Interviewer: How does a small protein grip a surface that mixes lysines, arginine and acidic side chains with hydrophobic patches? That is the problem posed by this VWA-like domain-containing protein from Bacillaceae.

The target sequence is MSWQRELLKIMQKNKNKKVALAIDTSNSQTDQSLIEKLRTFIKEMNPDTTLIQADFKIRDISNVTEEKALTYYKHGKSSYTDVLEWANEEEIDTLLYVTDLTGYIYDELTLKPFIYWLVPDQFKPKAPFGKVLNIT

The starting minibinder is QERRIYVLVRGGYYLVNGEAYYVPEDEELEEFDEEREAIADRIIELFNAGNITEEFRALLARLA

In silico complex, binder last:
Amino acid sequence: MSWQRELLKIMQKNKNKKVALAIDTSNSQTDQSLIEKLRTFIKEMNPDTTLIQADFKIRDISNVTEEKALTYYKHGKSSYTDVLEWANEEEIDTLLYVTDLTGYIYDELTLKPFIYWLVPDQFKPKAPFGKVLNIT
Amino acid sequence: QERRIYVLVRGGYYLVNGEAYYVPEDEELEEFDEEREAIADRIIELFNAGNITEEFRALLARLA
């Protein structure tokens, strides 16, 4: 099954749920046209989706429909803890997290949302939890 | 200083100091019937071609 088909089914299952899209802005090598296509796809399927930009901390929280530039930090170490804690506090049902999964996660994290790691690479890293979907 | 991770998740597993903790995935994706599979095929064609148009949106509405 293609990643587009799987994402479509994920979004259909979550049409009545709280969804967030987080983009790891620590890696400037990510294909920006792919990220914009992904954002557009999610926007059209679930326009209420919250958009988060984060490297080692949350940099911006907006809505997927807002035309807001992504700001990448070339020295970025990434940490997922800030976004995961935010998603837990906001009672997000499903979090889509675009990243290469090289970031850090702090201990003692309680996690309620289901996580889909959207990896823009042909290498499929092993995630500590949730489900990995290669989007290339 | 690594610490033990205490995670309540819907699925997957994680490592703490080399120990694996497994939480079974319980997420089930909806099965599409033949008509919905055809609609999804067309949506994906339009998406891959960059044609985010009225047809694309109409097809999404039919899936909902």

Designer: It has to match charges while covering the greasy spots. Every structure and change in binding discussed here is computed, not measured. Each mutant is compared with the template, the best binder so far.

Interviewer: Is the binder worse after R4H than the starting template?

Designer: No, it is predicted to bind about the same. Its loop residue Arg4 only grazes the target's Asp107 and Glu108, and histidine makes no lasting contact, so little seems at stake. The template stays.

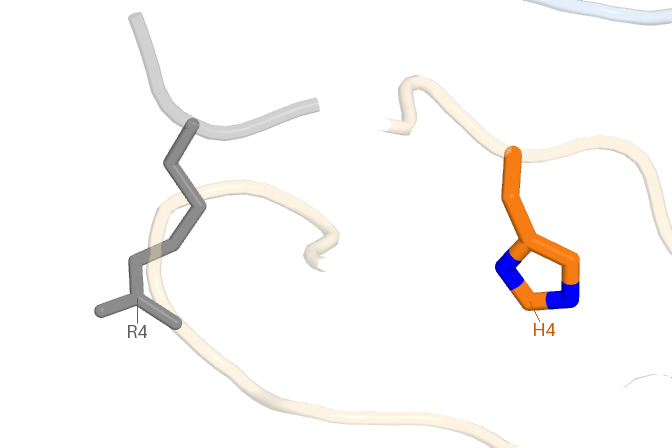
R4H, with no target residue near enough to draw; close-ups show old side chains gray, new ones orange and target residues blue. Each close-up shows one of several predicted models, with close polar atoms joined by dashes; a bond that most other predictions lack is treated as absent in the text.

Interviewer: Would it bind better or worse after D26E?

Designer: Far better, the predictions say. In this binder loop, Asp26 has no stable partner. Glu26 forms a salt bridge with the target's Lys131, lies against Phe114 and Tyr116, and hydrogen-bonds to Tyr116, despite the like charge of Glu6 nearby. The extra methylene probably supplies the reach. The pose shifts too, bringing binder Tyr14 onto target Asp107. This becomes the template.

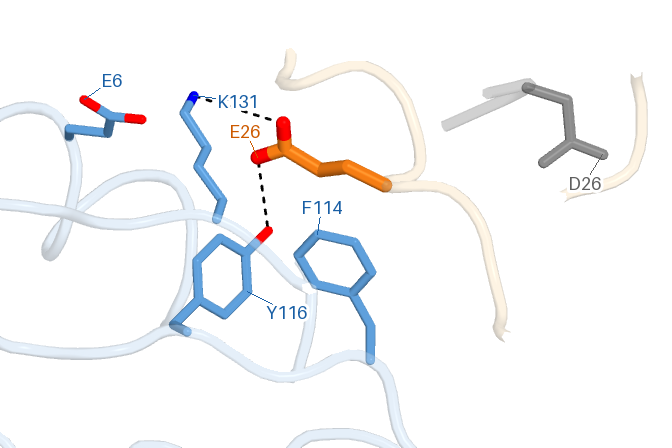
D26E with target Glu6, Phe114, Tyr116 and Lys131.

Interviewer: Is the interaction likely to be reinforced by E26R?

Designer: No, it is likely to be severely undermined. No reliable pose emerges, so there are no new contacts to read. Plausibly, a positive charge is unwelcome where glutamate pairs with the target's Lys131.

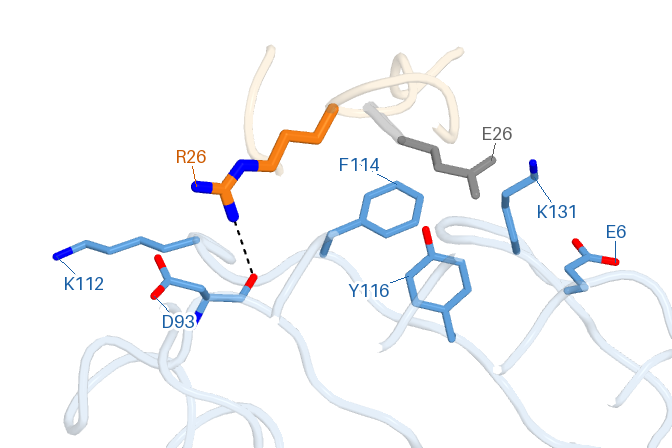
E26R with target Glu6, Phe114, Tyr116 and Lys131 among its neighbours.

Interviewer: Do E26G and R57Y together make a worse binder than the template?

Designer: Yes, predicted binding is worse. Gly26 gives up all of glutamate's contacts, and the pose moves. On the binder's second helix, Tyr57 replaces a salt bridge to target Glu44 with a hydrogen bond. Either loss could matter.

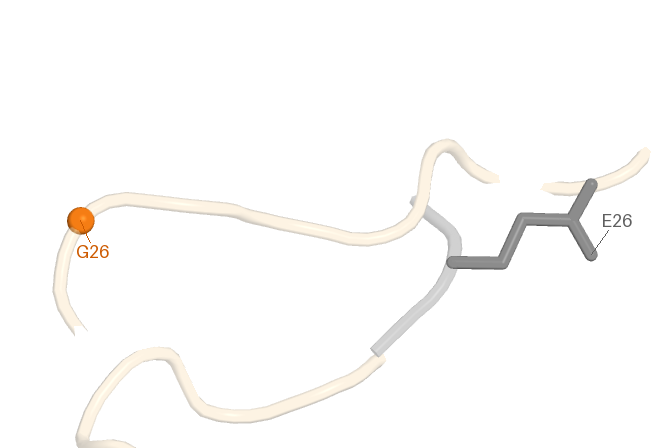
E26G, with no target residue within drawing range.

Interviewer: Better or worse with V16K and V23I?

Designer: Far worse, by prediction. On adjacent binder strands, Val16 rests on the target's Glu108, and Val23 on Leu111 and Phe129. Neither replacement holds a contact in the shifted pose, and this mutant alone cannot apportion the blame.

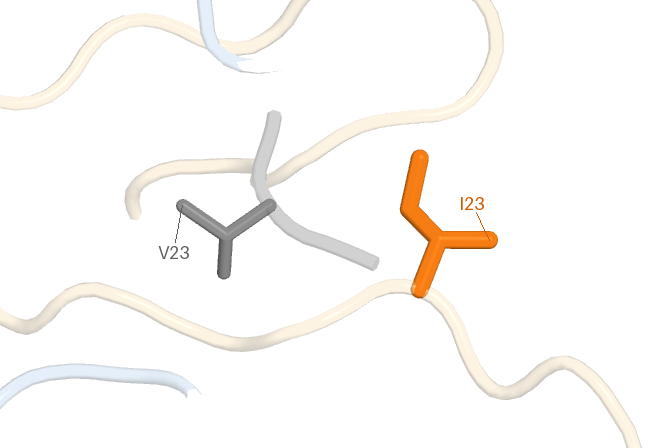
V23I, with no target residue close enough to show.

Interviewer: Is E37R likely to strengthen the interaction?

Designer: No, it likely weakens it. Glu37, on the binder's first helix, forms salt bridges with the target's Arg5 and Lys9. Arginine loses both and sets its positive charge beside Arg5, which may be why the pose changes.

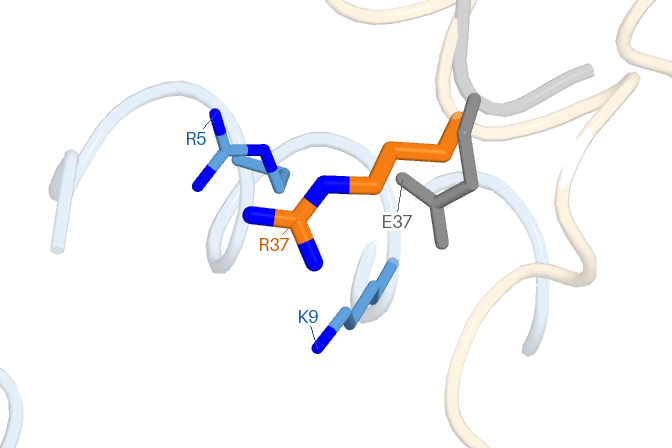
E37R with target Arg5 and Lys9.

Interviewer: Is the binder worse after Y22F?

Designer: Yes, it is expected to bind far worse. Tyr22, on the binder's third strand, hydrogen-bonds through backbone to the target's Thr110 and Leu111. With phenylalanine the pose shifts and those bonds vanish. Only a hydroxyl is removed, so the contacts don't explain why.

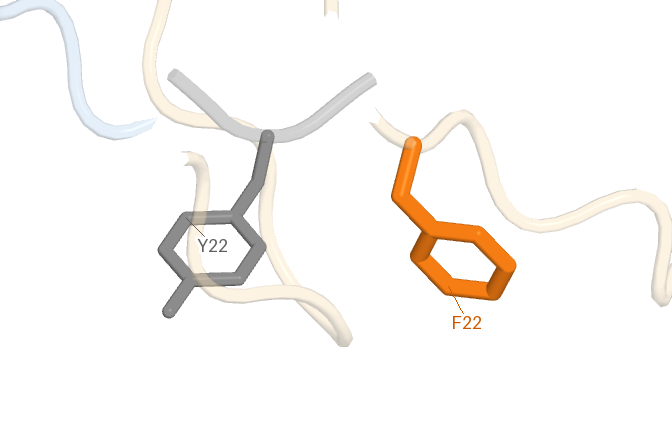
Y22F, with no target residue near enough to appear.

Interviewer: Would the binder be expected to bind better or worse after A64L?

Designer: Better, as modelled. At the binder's C-terminus, alanine merely brushes the target's Gln12 and Lys15. Leucine settles against Gln12 and Met45 and adds a backbone hydrogen bond with Lys15. The larger hydrophobic side chain seems to cover surface that alanine cannot reach. This is the new template.

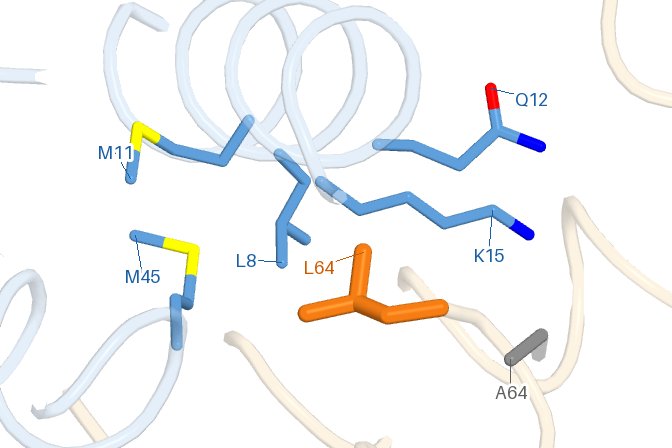
A64L with target Leu8, Met11, Gln12, Lys15 and Met45.

Interviewer: Are E27Q and R36Q likely to reinforce the interaction?

Designer: Yes, likely so, and both join the template. In the binder's loop, Glu27 touches target Lys13 and pairs with Lys17. Gln27 loses that salt bridge but lies against Lys13, Phe114 and Tyr116 and hydrogen-bonds to Asn14, Thr94 and Tyr116, while binder Glu26 lets go of Tyr116. An amide both donates and accepts hydrogen bonds, which may suit this spot. Binder position 36 only skims target Gln12 either way, so Gln27 looks the likelier cause, though it is not isolated.

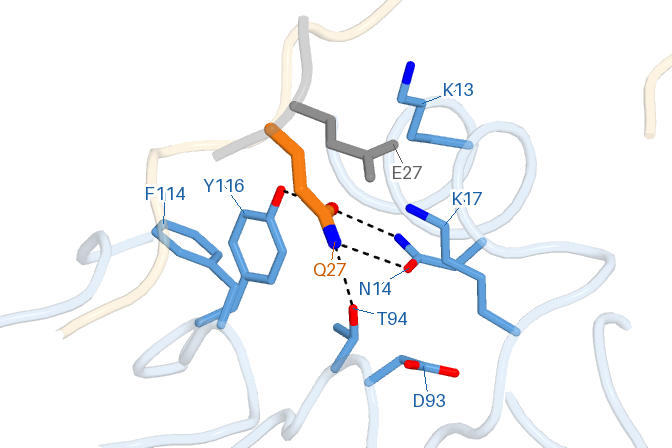
E27Q with target Lys13, Asn14, Lys17, Thr94, Phe114 and Tyr116.

Interviewer: With Q27D and L64A, is the binder worse than that template?

Designer: Yes, far worse in the predictions. The shorter Asp27 gains a salt bridge to target Lys13 but loses glutamine's hydrogen bonds and aromatic neighbours. Ala64 leaves target Gln12 and Met45, and the pose shifts. Both mutations may contribute.

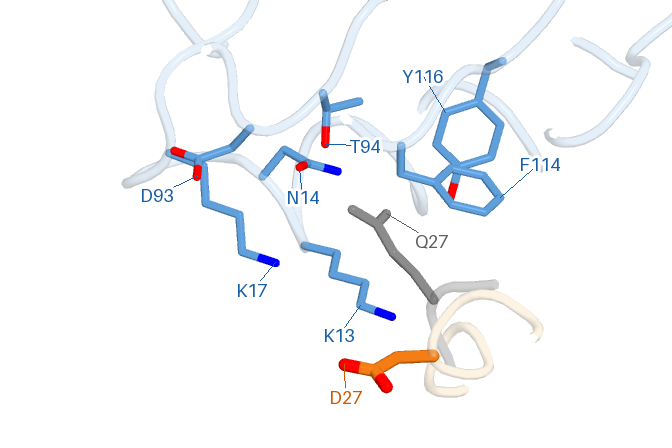
Q27D with target Lys13, Asn14, Thr94, Phe114 and Tyr116.

Interviewer: Would it bind better or worse after L60K?

Designer: Neither, it should be similar. Leu60, on the binder's second helix, sits against the target's Glu44 and Met45. Lysine keeps the Met45 contact, presumably through its long hydrocarbon stem, and hydrogen-bonds to the Glu44 backbone, while binder Arg57 loses its salt bridge. The template keeps leucine.

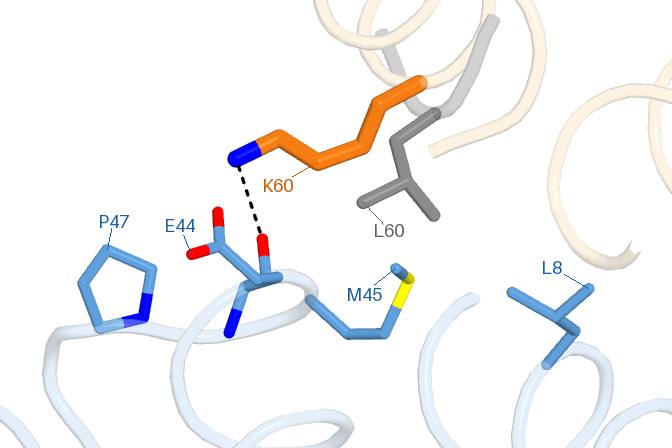
L60K with target Leu8, Glu44, Met45 and Pro47.

Interviewer: Is L29W likely to reinforce binding?

Designer: No, it likely undermines it. The binder's loop residue Leu29 nestles among target Lys9, Ile10 and Lys13. Tryptophan keeps Ile10 but turns to Tyr116 and Lys131 as the pose shifts. The indole may be too bulky for leucine's place.

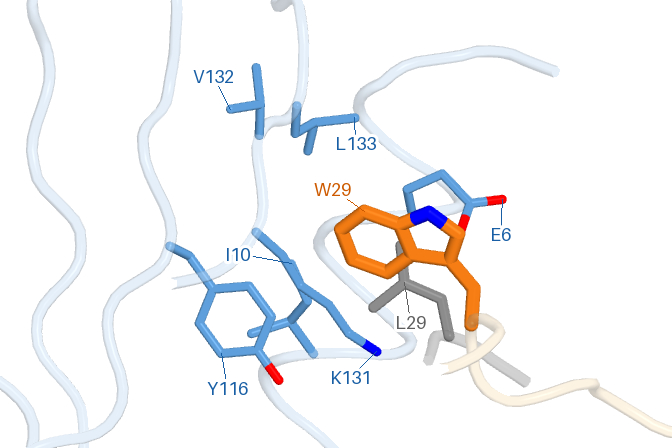
L29W with target Glu6, Ile10, Tyr116 and Lys131.

Interviewer: Does F32D leave a worse binder?

Designer: Yes, a far worse one is predicted. Phe32, in the same binder loop, covers the target's Leu8 and Lys9. Aspartate makes salt bridges to Arg5 and Lys9, but the pose moves and binder Tyr14 loses its hydrogen bonds. The new charge pairs apparently cannot replace the ring's packing.

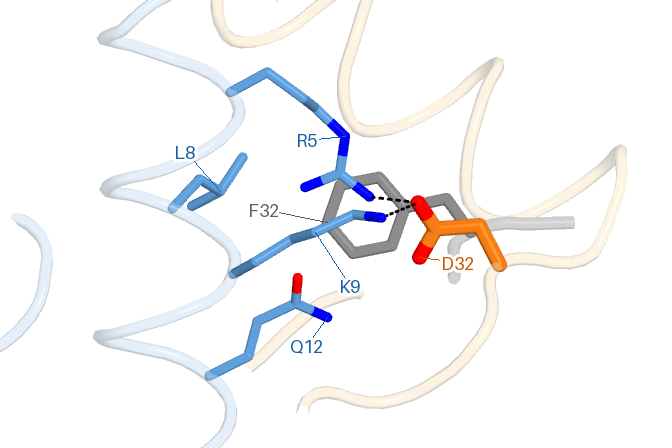
F32D with target Arg5, Leu8, Lys9 and Gln12.

Interviewer: And L63F, better or worse?

Designer: Worse, going by the prediction. Leu63, on the binder's second helix, also touches target Leu8. Phenylalanine keeps the backbone hydrogen bond with Gln12 but loses Leu8, suggesting that shape matters here as well as hydrophobicity.

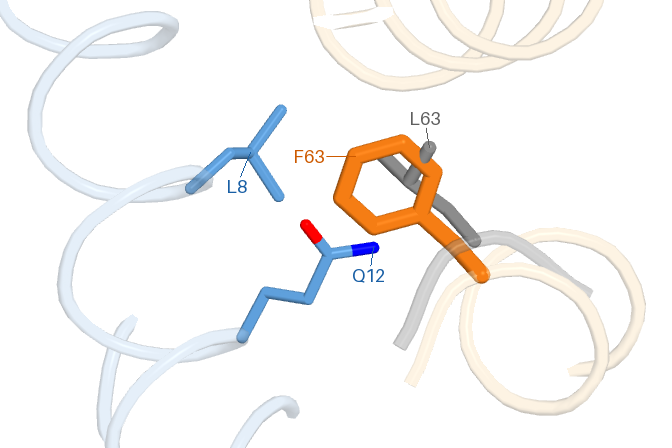
L63F with target Leu8 and Gln12.

Interviewer: Is the interaction likely to be strengthened by F32E?

Designer: No, it is likely to be greatly weakened. Glutamate abandons target Leu8 and hardly reaches Arg5, Lys9 or Gln12. Both acids fare badly, with or without salt bridges, which points to the missing hydrophobic ring.

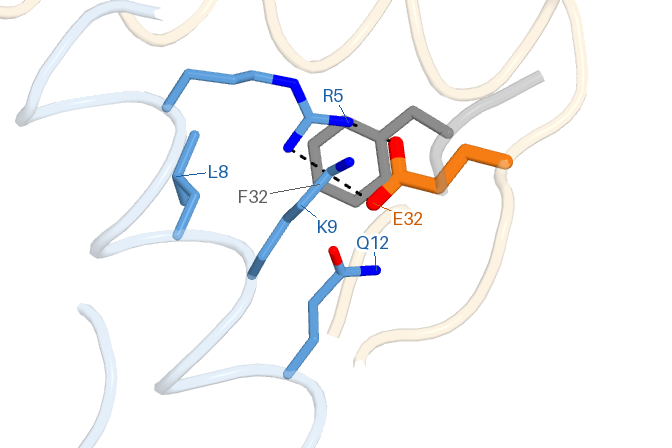
F32E with target Arg5, Leu8, Lys9 and Gln12.

Interviewer: Is the binder worse after V16K alone?

Designer: No, predicted binding is about the same, and valine stays. Val16 now touches the target's Asp107 and Glu108; lysine keeps Glu108 and forms a salt bridge with Asp107. That casts suspicion on V23I in the earlier pair, although the template has since changed.

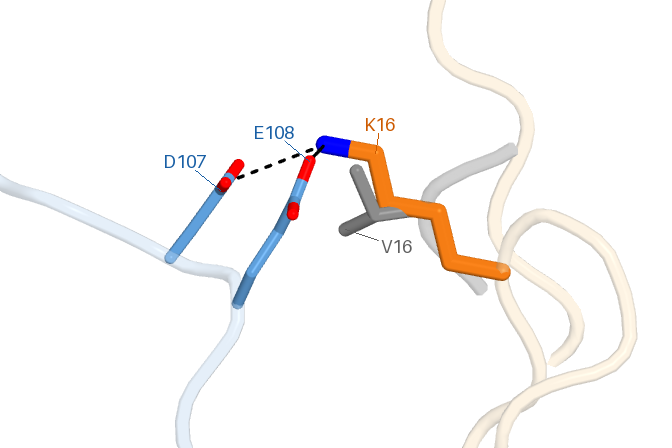
V16K with target Asp107 and Glu108.

Interviewer: Would it bind better or worse after E37Y?

Designer: Neither, it is expected to bind similarly, so glutamate remains. Tyrosine gives up the salt bridge to target Arg5 but lies against it and hydrogen-bonds to Lys9. Beside the arginine result, this suggests that avoiding positive charge matters more than keeping an acid.

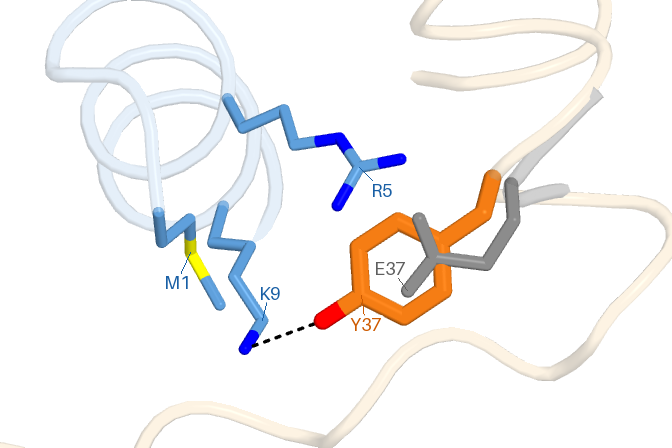
E37Y with target Met1, Arg5 and Lys9.

Interviewer: Are E28H and L60A likely to reinforce the interaction?

Designer: No, together they likely undermine it. In the binder's loop, His28 keeps glutamate's backbone hydrogen bond with target Lys13. Ala60 still touches target Met45 but loses Glu44, and binder Tyr14 slips off Asp107. Neither mutation can be singled out.

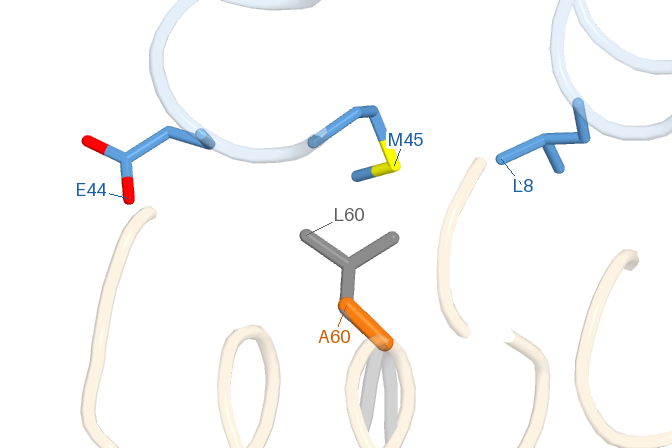
L60A with target Leu8, Glu44 and Met45.

Interviewer: Which design comes out best overall?

Designer: The template carrying D26E, E27Q, R36Q and A64L. It is predicted to bind far better than the start, with a confidently modelled interface.

Its sequence is QERRIYVLVRGGYYLVNGEAYYVPEEQELEEFDEEQEAIADRIIELFNAGNITEEFRALLARLL

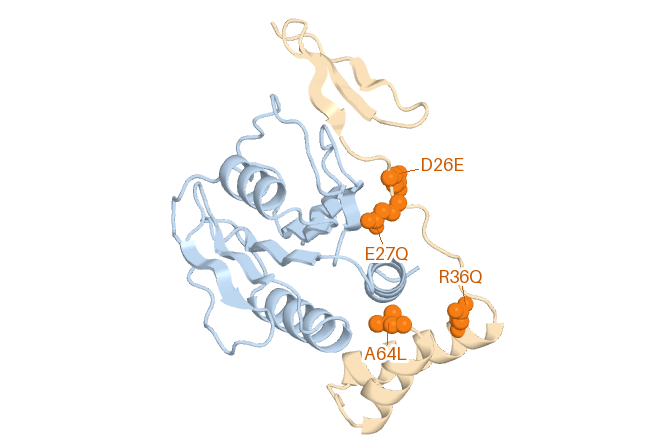
The final complex, with the target pale blue, the binder pale orange and side chains that differ from the start as orange spheres.

Interviewer: So what does this target want from a binder?

Designer: In the binder's central loop, the predictions favor glutamate at 26, long enough to reach target Lys131, and probably glutamine at 27 for the polar groups of Asn14, Thr94 and Tyr116. They favor well-fitted hydrophobic side chains along the target's helices: Leu29 on Ile10, Phe32 and Leu63 on Leu8, and Leu64 on Met45. On the binder's strands they favor keeping Tyr22 and perhaps Val23, both beside target Leu111. Many mutants predicted to be weaker also lose the contact between binder Tyr14 and target Asp107, though its importance is not tested directly.

Binder positions 4, 16, 37 and 60 each tolerate a substitution without predicted gain. The predictions argue against arginine at 26 or 37, acids at 32, and bulky aromatics in place of the leucines at 29 and 63.